Side-chain replacements in a nanobody directed at PqqD

The surface that the nanobody covers on its target, cyanobacterial coenzyme PQQ synthesis protein D (PqqD), consists of an exposed strand and the helices beside it. The strand offers backbone hydrogen bonds, while the helices present both nonpolar and charged side chains.

Target sequence: MSLTTTISTNTTVVATPEQVSSDLAGESVILNLKTGMYFGLNEVGASIWNLLQQPRSVKDICDQILDQYEVESDQCEQDVLRLLNELVESDLIEIKDVATA

Starting nanobody sequence: QVQLVESGGGLVQAGGSLRLSCAASGYPISYYTVGWYRQAPGKERELVAGITTTSMMTYYADSVKGRFTISRDNAKNTVYLQMNSLKPEDTAVYYCAAELEDRPGYAYWGQGTQVTVSS

In silico complex, binder last:
């Protein structure tokens, strides 16, 4: 199922409570409790996922990833947005309806 | 545009391993989310595993968790499915499919490769 909601740098996202996850050597494994599917995230993906255990704006996610990794800011934003859309499509994160600080 | 060819199938005994390859041509595989699907006789085609365009995320059906691993090698333009601890229930024709990020719902399919697991 595709979502039509647009994620932007001001969008706030958070991991759904309907999953369990664990850390495996700097990577993440996530079980979606609704669908029974499980997911793997590499080191960078796991870093993003760990930030999402609390509500985070896309901008905050990007800023923290840039502090942690040597990547170009445009590439970082593009990759973060791609992963977030993939997480939405997998029913692993929720988009907050109104962005509040 | 992208053409996909699966290989690596065959006959293997239960508990064994196989590695399937999905070789792409005509367009870089890096632009696609790629999935492995399987279809046993008399059953519907089901998703087995997938890997996203950036390779940051992989996903697996419950039936194969812990046993199968999907990976992508963009330099070889190929996606792999490593299948370990095979069971007779894994017997099926395995297909790879590539879906372009900007054309959701549009998938390019390979011809399939037969995997048969004997007890």
């Amino acid at each position: 199922m595709s979502l039509t909601t647009t994620i932007s740098t001001n969008t706030t996202v958070v991991a759904t409570p309907e999953q369990v996850s664990s850390d495996l050597a700097g990577e993440s494994v996530i079980l979606n409790l609704k669908t029974g599917m499980y997911f793997g995230l590499n080191e960078v993906g796991a870093s993003i996922w760990n930030l999402l255990q609390q509500p985070r704006s896309v901008k905050d996610i990007c800023d923290q990833i840039l502090d942690q990794y040597e990547v170009e800011s445009d590439q970082c934003e593009q990759d973060v947005l791609r992963l977030l859309n993939e997480l939405v499509e997998s029913d692993l994160i929720e988009i907050k309806d109104v962005a509040t600080a | 545009q992208v053409q996909l060819v699966e290989s690596g199938g065959g006959l293997v005994q239960a508990g064994g391993s196989l590695r399937l390859s999905c070789a792409a041509s005509g367009y870089p595989i890096s632009y696609y989310t790629v999935g492995w699907y399987r279809q046993a006789p008399g059953k519907e085609r089901e998703l087995v595993a997938g890997i996203t365009t950036t390779s940051m995320m992989t996903y697996y059906a419950d039936s194969v968790k812990g046993r199968f691993t999907i990976s992508r090698d963009n330099a070889k333009n190929t996606v792999y499915l490593q299948m370990n601890s095979l069971k007779p229930e894994d017997t099926a024709v395995y297909y790879c499919a590539a879906e372009l990020e900007d054309r959701p719902g549009y998938a390019y399919w390979g011809q399939g490769t037969q995997v048969t697991v004997s007890s």

Residues are numbered sequentially along each chain, without an antibody numbering scheme. The binder meets the target mainly through CDR2 and the adjoining framework. All structures are computed, as is every judgment of whether a change strengthens or weakens binding. Each variant is built on the running best and compared with it.

1. The first variant carries S55T in CDR2, where the serine only grazes target N42. Engineered into the starting design, this replacement is predicted to loosen binding greatly. No reliable bound arrangement emerges. The loop may tolerate a branched side chain poorly here, but the contacts offer no explanation. The starting design remains the running best.

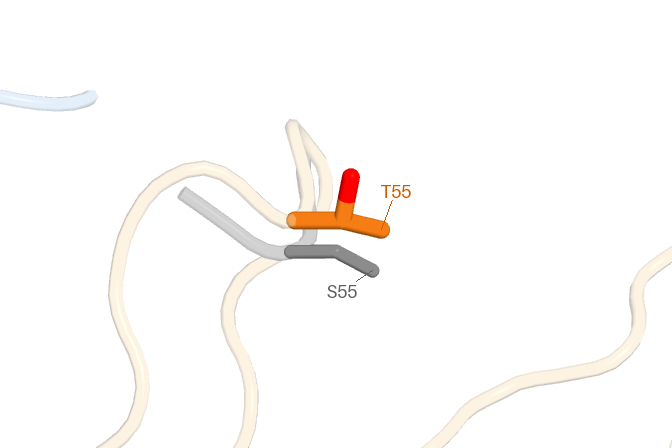
Binder replacement S55T, with no target residue near enough to draw; close-ups show old side chains in gray, new ones in orange and target residues in blue. Here and below, any dashes link polar atoms that lie close in one sampled model; only those that persist from model to model count as bonds in the text.

2. This variant combines T33D in CDR1 with M56W in CDR2. T33 has no steady target contact, whereas M56 forms a backbone hydrogen bond with target N42 and rests against N42, V44, D79 and L83. With both replacements, the binder is expected to bind more tightly. W56 keeps those contacts and also reaches target I48 and V80, while binder T54 and M57 gain contact with D79 and L87, respectively. The larger ring plausibly fills the nonpolar space between the helices, although D33 sits near the like-charged target E86. Neither replacement is tested alone, and both are carried forward.

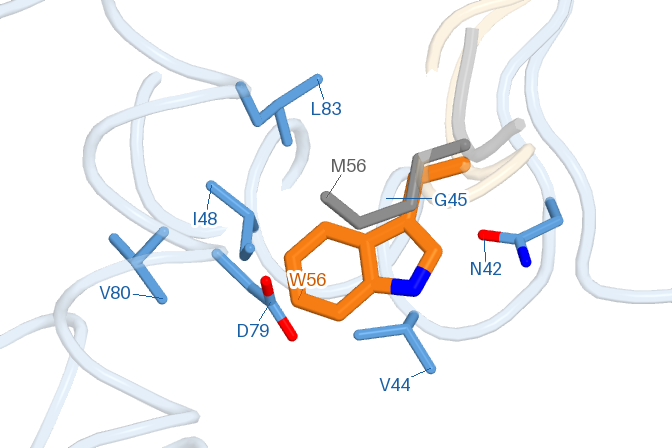
Binder M56W among target N42, V44, I48, D79, V80 and L83.

3. W56M restores the methionine in place of that ring, and E101Y replaces a CDR3 glutamate that forms a salt bridge with target R82. Given this pair, the model would expect diminished binding. M56 misses target V44, I48 and V80, and the contacts just gained by T54 and M57 disappear. Y101 touches R82 without pairing with its charge. Either loss could be responsible, and the variant is set aside.

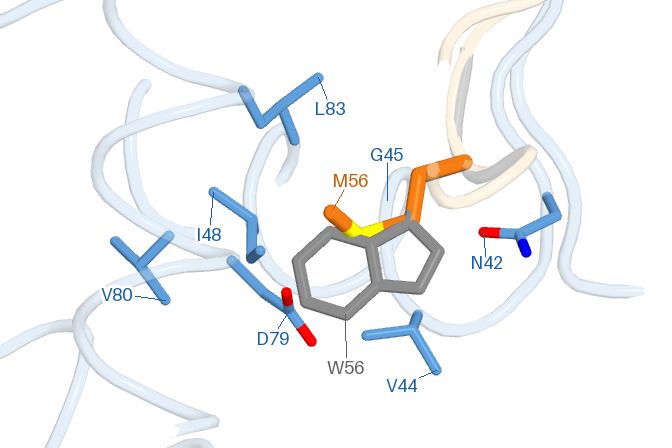
Binder W56M among target N42, V44, I48, D79, V80 and L83.

4. Y59D replaces a CDR2 tyrosine lying against M37 and F39 of the target strand. With this change, the modelled association seems to deteriorate. D59 touches the same residues, so the likely cost is a charge placed against nonpolar side chains. Y59 stays.

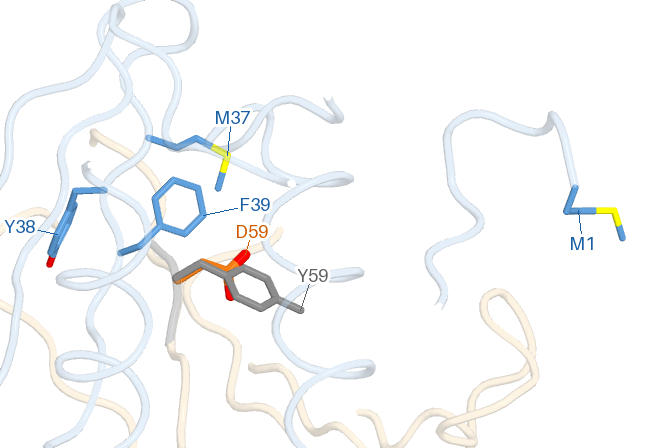
Binder Y59D beside target M37, Y38 and F39.

5. T53D alters a CDR2 threonine that hydrogen-bonds to target R82, and E99L alters a CDR3 residue with no steady target contact. Engineered into the running best, the pair is predicted to loosen binding greatly. D53 does form a salt bridge with R82, and L99 remains clear of the target, so the contacts do not explain the loss. Neither replacement is kept.

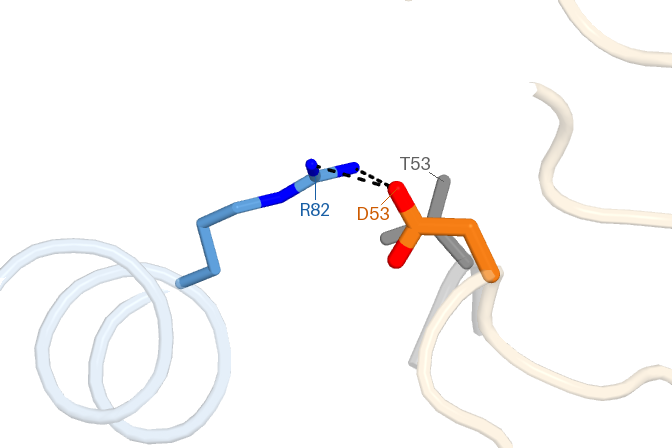
Binder T53D beside target R82.

6. D33Y removes the binder's acid near target E86, and T53W replaces the threonine bonded to R82. With these replacements, the binder is expected to bind far less tightly. The model cannot place it with confidence. Two added rings may crowd the helix, although their effects cannot be separated, and both are dropped.

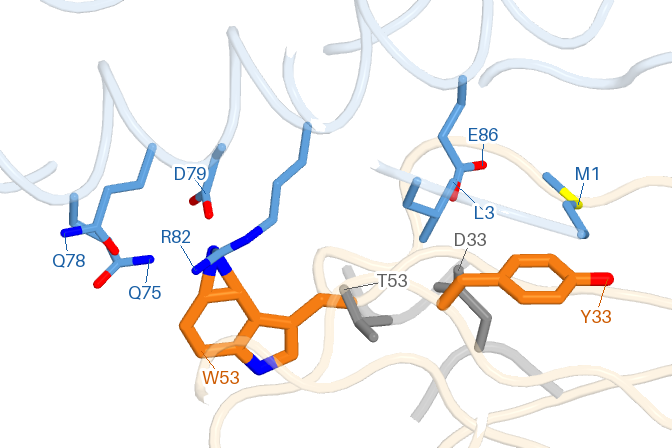
Binder T53W and D33Y, with target residues including D79, R82 and E86.

7. T53L alone replaces the same threonine, the hydrogen-bond partner of target R82. Given T53L, the model would expect improved binding. The hydrogen bond is gone, and leucine lies against the arginine instead. Arginine has a hydrocarbon stem beneath its charged tip, and covering it may be worth more than an exposed polar bond. L53 joins the running best.

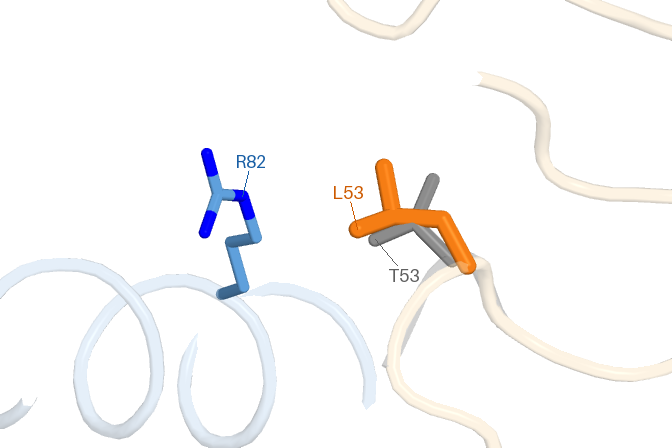
Binder T53L beside target R82.

8. T54L and S55Y enlarge adjacent CDR2 residues, of which T54 touches target D79 and S55 only brushes N42. With both, the modelled association seems to deteriorate sharply. No dependable complex is found, perhaps because this part of the loop needs small side chains. The running best is unchanged.

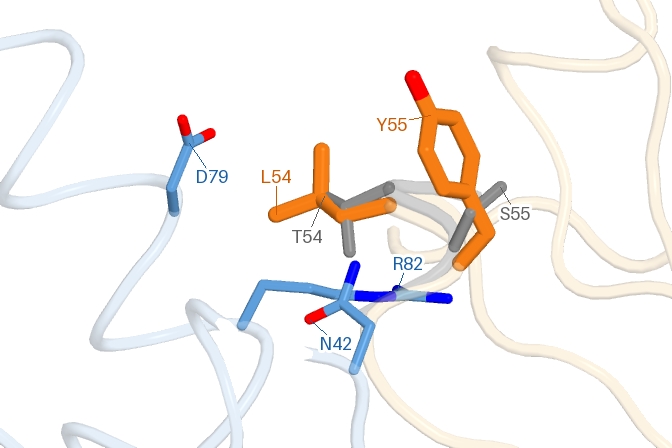
Binder T54L and S55Y near target N42, D79 and R82.

9. S55R replaces the serine at the edge of target N42, and Y59I the tyrosine over M37 and F39. Engineered into the running best, these replacements are predicted to loosen binding. R55 adds no contact, while I59 keeps F39 but loses M37. The cost may arise at either position, and both are discarded.

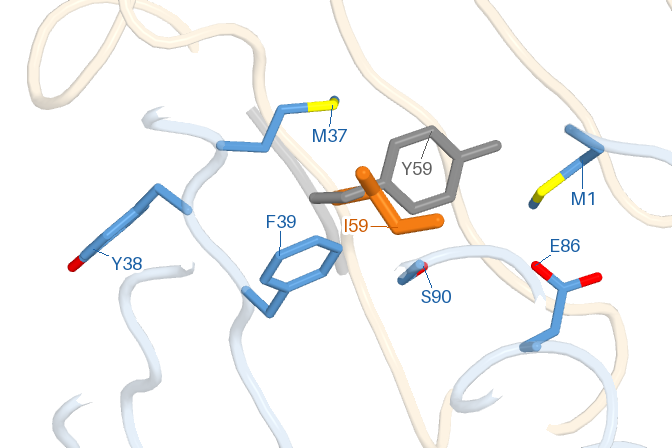
Binder Y59I, with target residues including M37, Y38 and F39.

10. Y59S again replaces the tyrosine over target M37 and F39, now alongside A107L at a CDR3 position with no steady target contact. With this pair, the binder is expected to bind more tightly. S59 touches only F39, L107 makes no steady contact, and binder T54 eases away from target D79. These contacts do not account for the gain, which could involve the shape of either loop. Both replacements are carried forward.

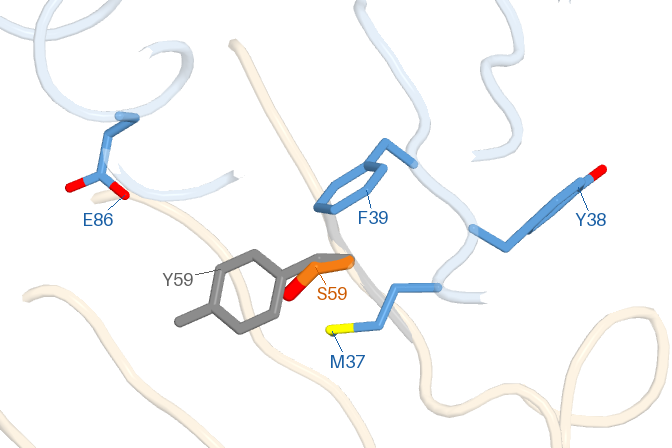
Binder Y59S, with target M37, Y38, F39 and E86.

11. D33E lengthens the binder's acid near target E86, and L53D replaces the leucine against R82. Given these changes, the model would expect diminished binding. E33 still faces a like charge, and D53 forms a salt bridge with R82. As in variant 5, that bridge accompanies a loss, suggesting that charge pairing here is no substitute for a suitable uncharged side chain. Neither variant isolates the aspartate, however. D33 and L53 stay.

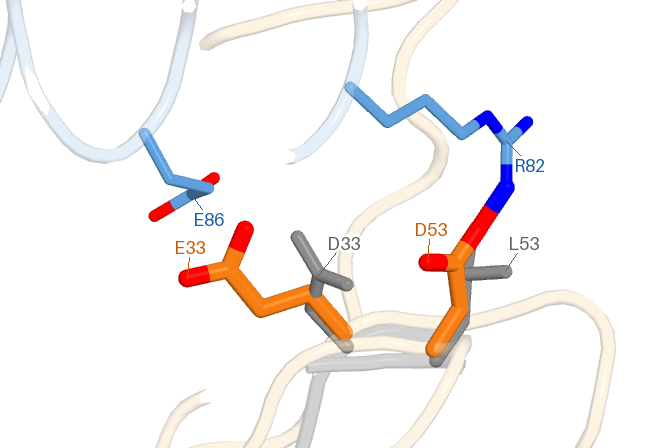
Binder D33E and L53D near target R82 and E86.

12. T54I and T58V replace CDR2 threonines. T54 now only skims target D79 and R82, whereas T58 hydrogen-bonds to the backbone of target G40 through both its own backbone and its side chain. With the pair, the modelled association seems to deteriorate sharply. Valine keeps the backbone bond but lacks the hydroxyl for the other. I54 meets D79, and binder W56 touches V80, but M57 loses L87. The missing hydroxyl is a plausible cause, though I54 may contribute, and both threonines are retained.

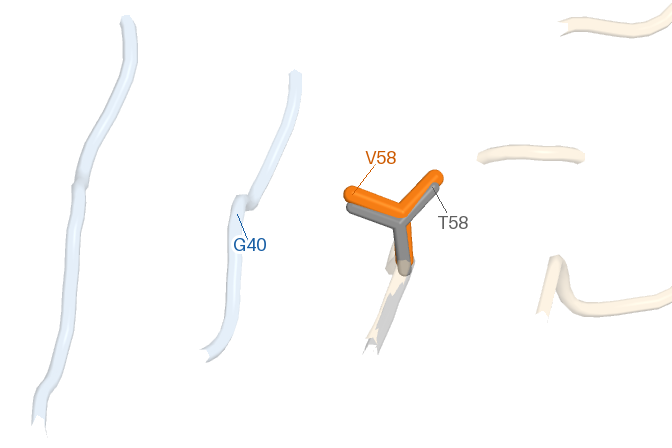
Binder T58V beside target G40.

13. M57L replaces a CDR2 methionine nestled among target F39, L41, L83 and L87, while E101Y removes the acid paired with R82. Engineered into the running best, they are predicted to loosen binding. L57 keeps the nonpolar contacts and adds target E86, which binder T52 no longer touches. Y101 stays against R82 and hydrogen-bonds to target N85, but these gains may not repay the lost salt bridge. The variant is set aside.

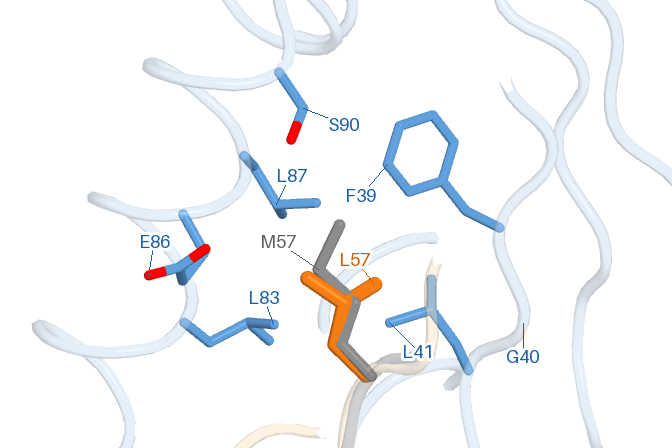
Binder M57L among target F39, L41, L83, E86 and L87.

14. S59N replaces the serine on target F39, and E101N the glutamate paired with R82. With these replacements, the binder is expected to bind far less tightly. N59 still meets F39, but N101 scarcely reaches R82. Losing both the charge and the reach of glutamate probably matters, although N59 may share the blame. Neither is kept.

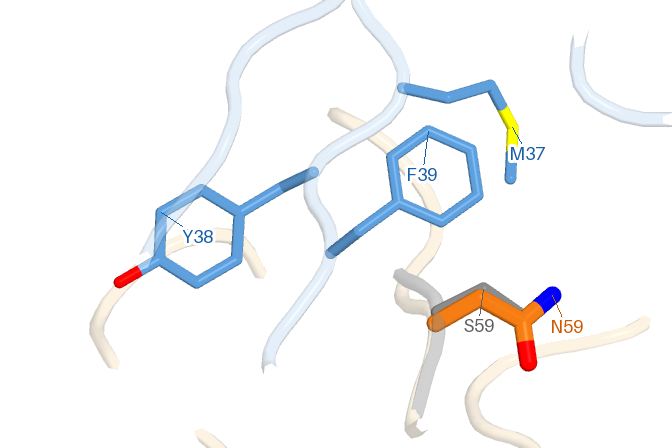
Binder S59N beside target M37, Y38 and F39.

15. T52V alters a CDR2 threonine against target E86, and M57Y the methionine among F39, L41, L83 and L87. Given both, the model would expect greatly diminished binding. It finds no convincing placement for the binder. A rigid ring may not fit where flexible methionine does, or the threonine hydroxyl may be needed. The running best stands.

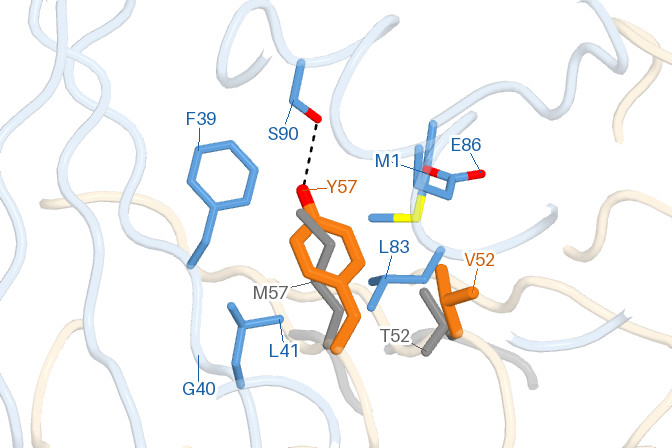
Binder M57Y and T52V, with target residues including F39, L41, L83 and E86.

16. L53R replaces the leucine resting on target R82. With L53R, the modelled association seems to deteriorate. The new arginine still touches R82 but brings positive charges together, and repulsion is the likely cost. L53 is retained.

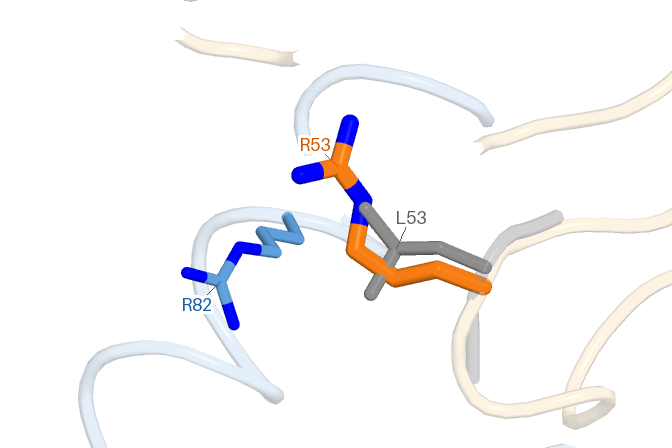
Binder L53R beside target R82.

The best design overall is variant 10, which carries T33D, T53L, M56W, Y59S and A107L. It is predicted to bind far better than the starting nanobody, with a confidently modelled interface.

Final nanobody sequence: QVQLVESGGGLVQAGGSLRLSCAASGYPISYYDVGWYRQAPGKERELVAGITLTSWMTSYADSVKGRFTISRDNAKNTVYLQMNSLKPEDTAVYYCAAELEDRPGYLYWGQGTQVTVSS

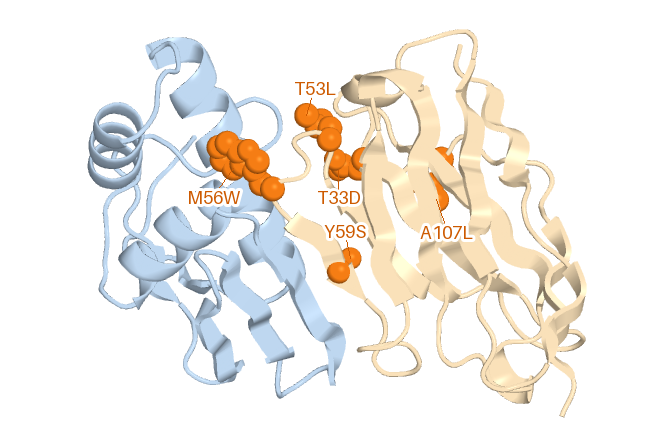
The final complex, with the target in pale blue, the binder in pale orange and side chains that differ from the start as orange spheres.

The predictions favor a binder that pairs with the target strand and fills the nonpolar surface beside it. Binder W56, T58 and Y60 make backbone hydrogen bonds with target N42, G40 and Y38, respectively, and the T58 hydroxyl adds a bond that appears worth keeping. The favored side chains are a large aromatic at binder position 56, reaching target V44, I48 and L83, and a flexible nonpolar residue at 57, among F39, L41, L83 and L87. Target R82 appears best served by leucine at binder position 53 and glutamate at 101.

The predictions disfavor charge at binder position 53 and aspartate at 59, where serine can be accommodated. They also argue for caution in enlarging positions 54 and 55, placing a ring at 57 or removing the acid at 101, although most of that evidence comes from paired replacements.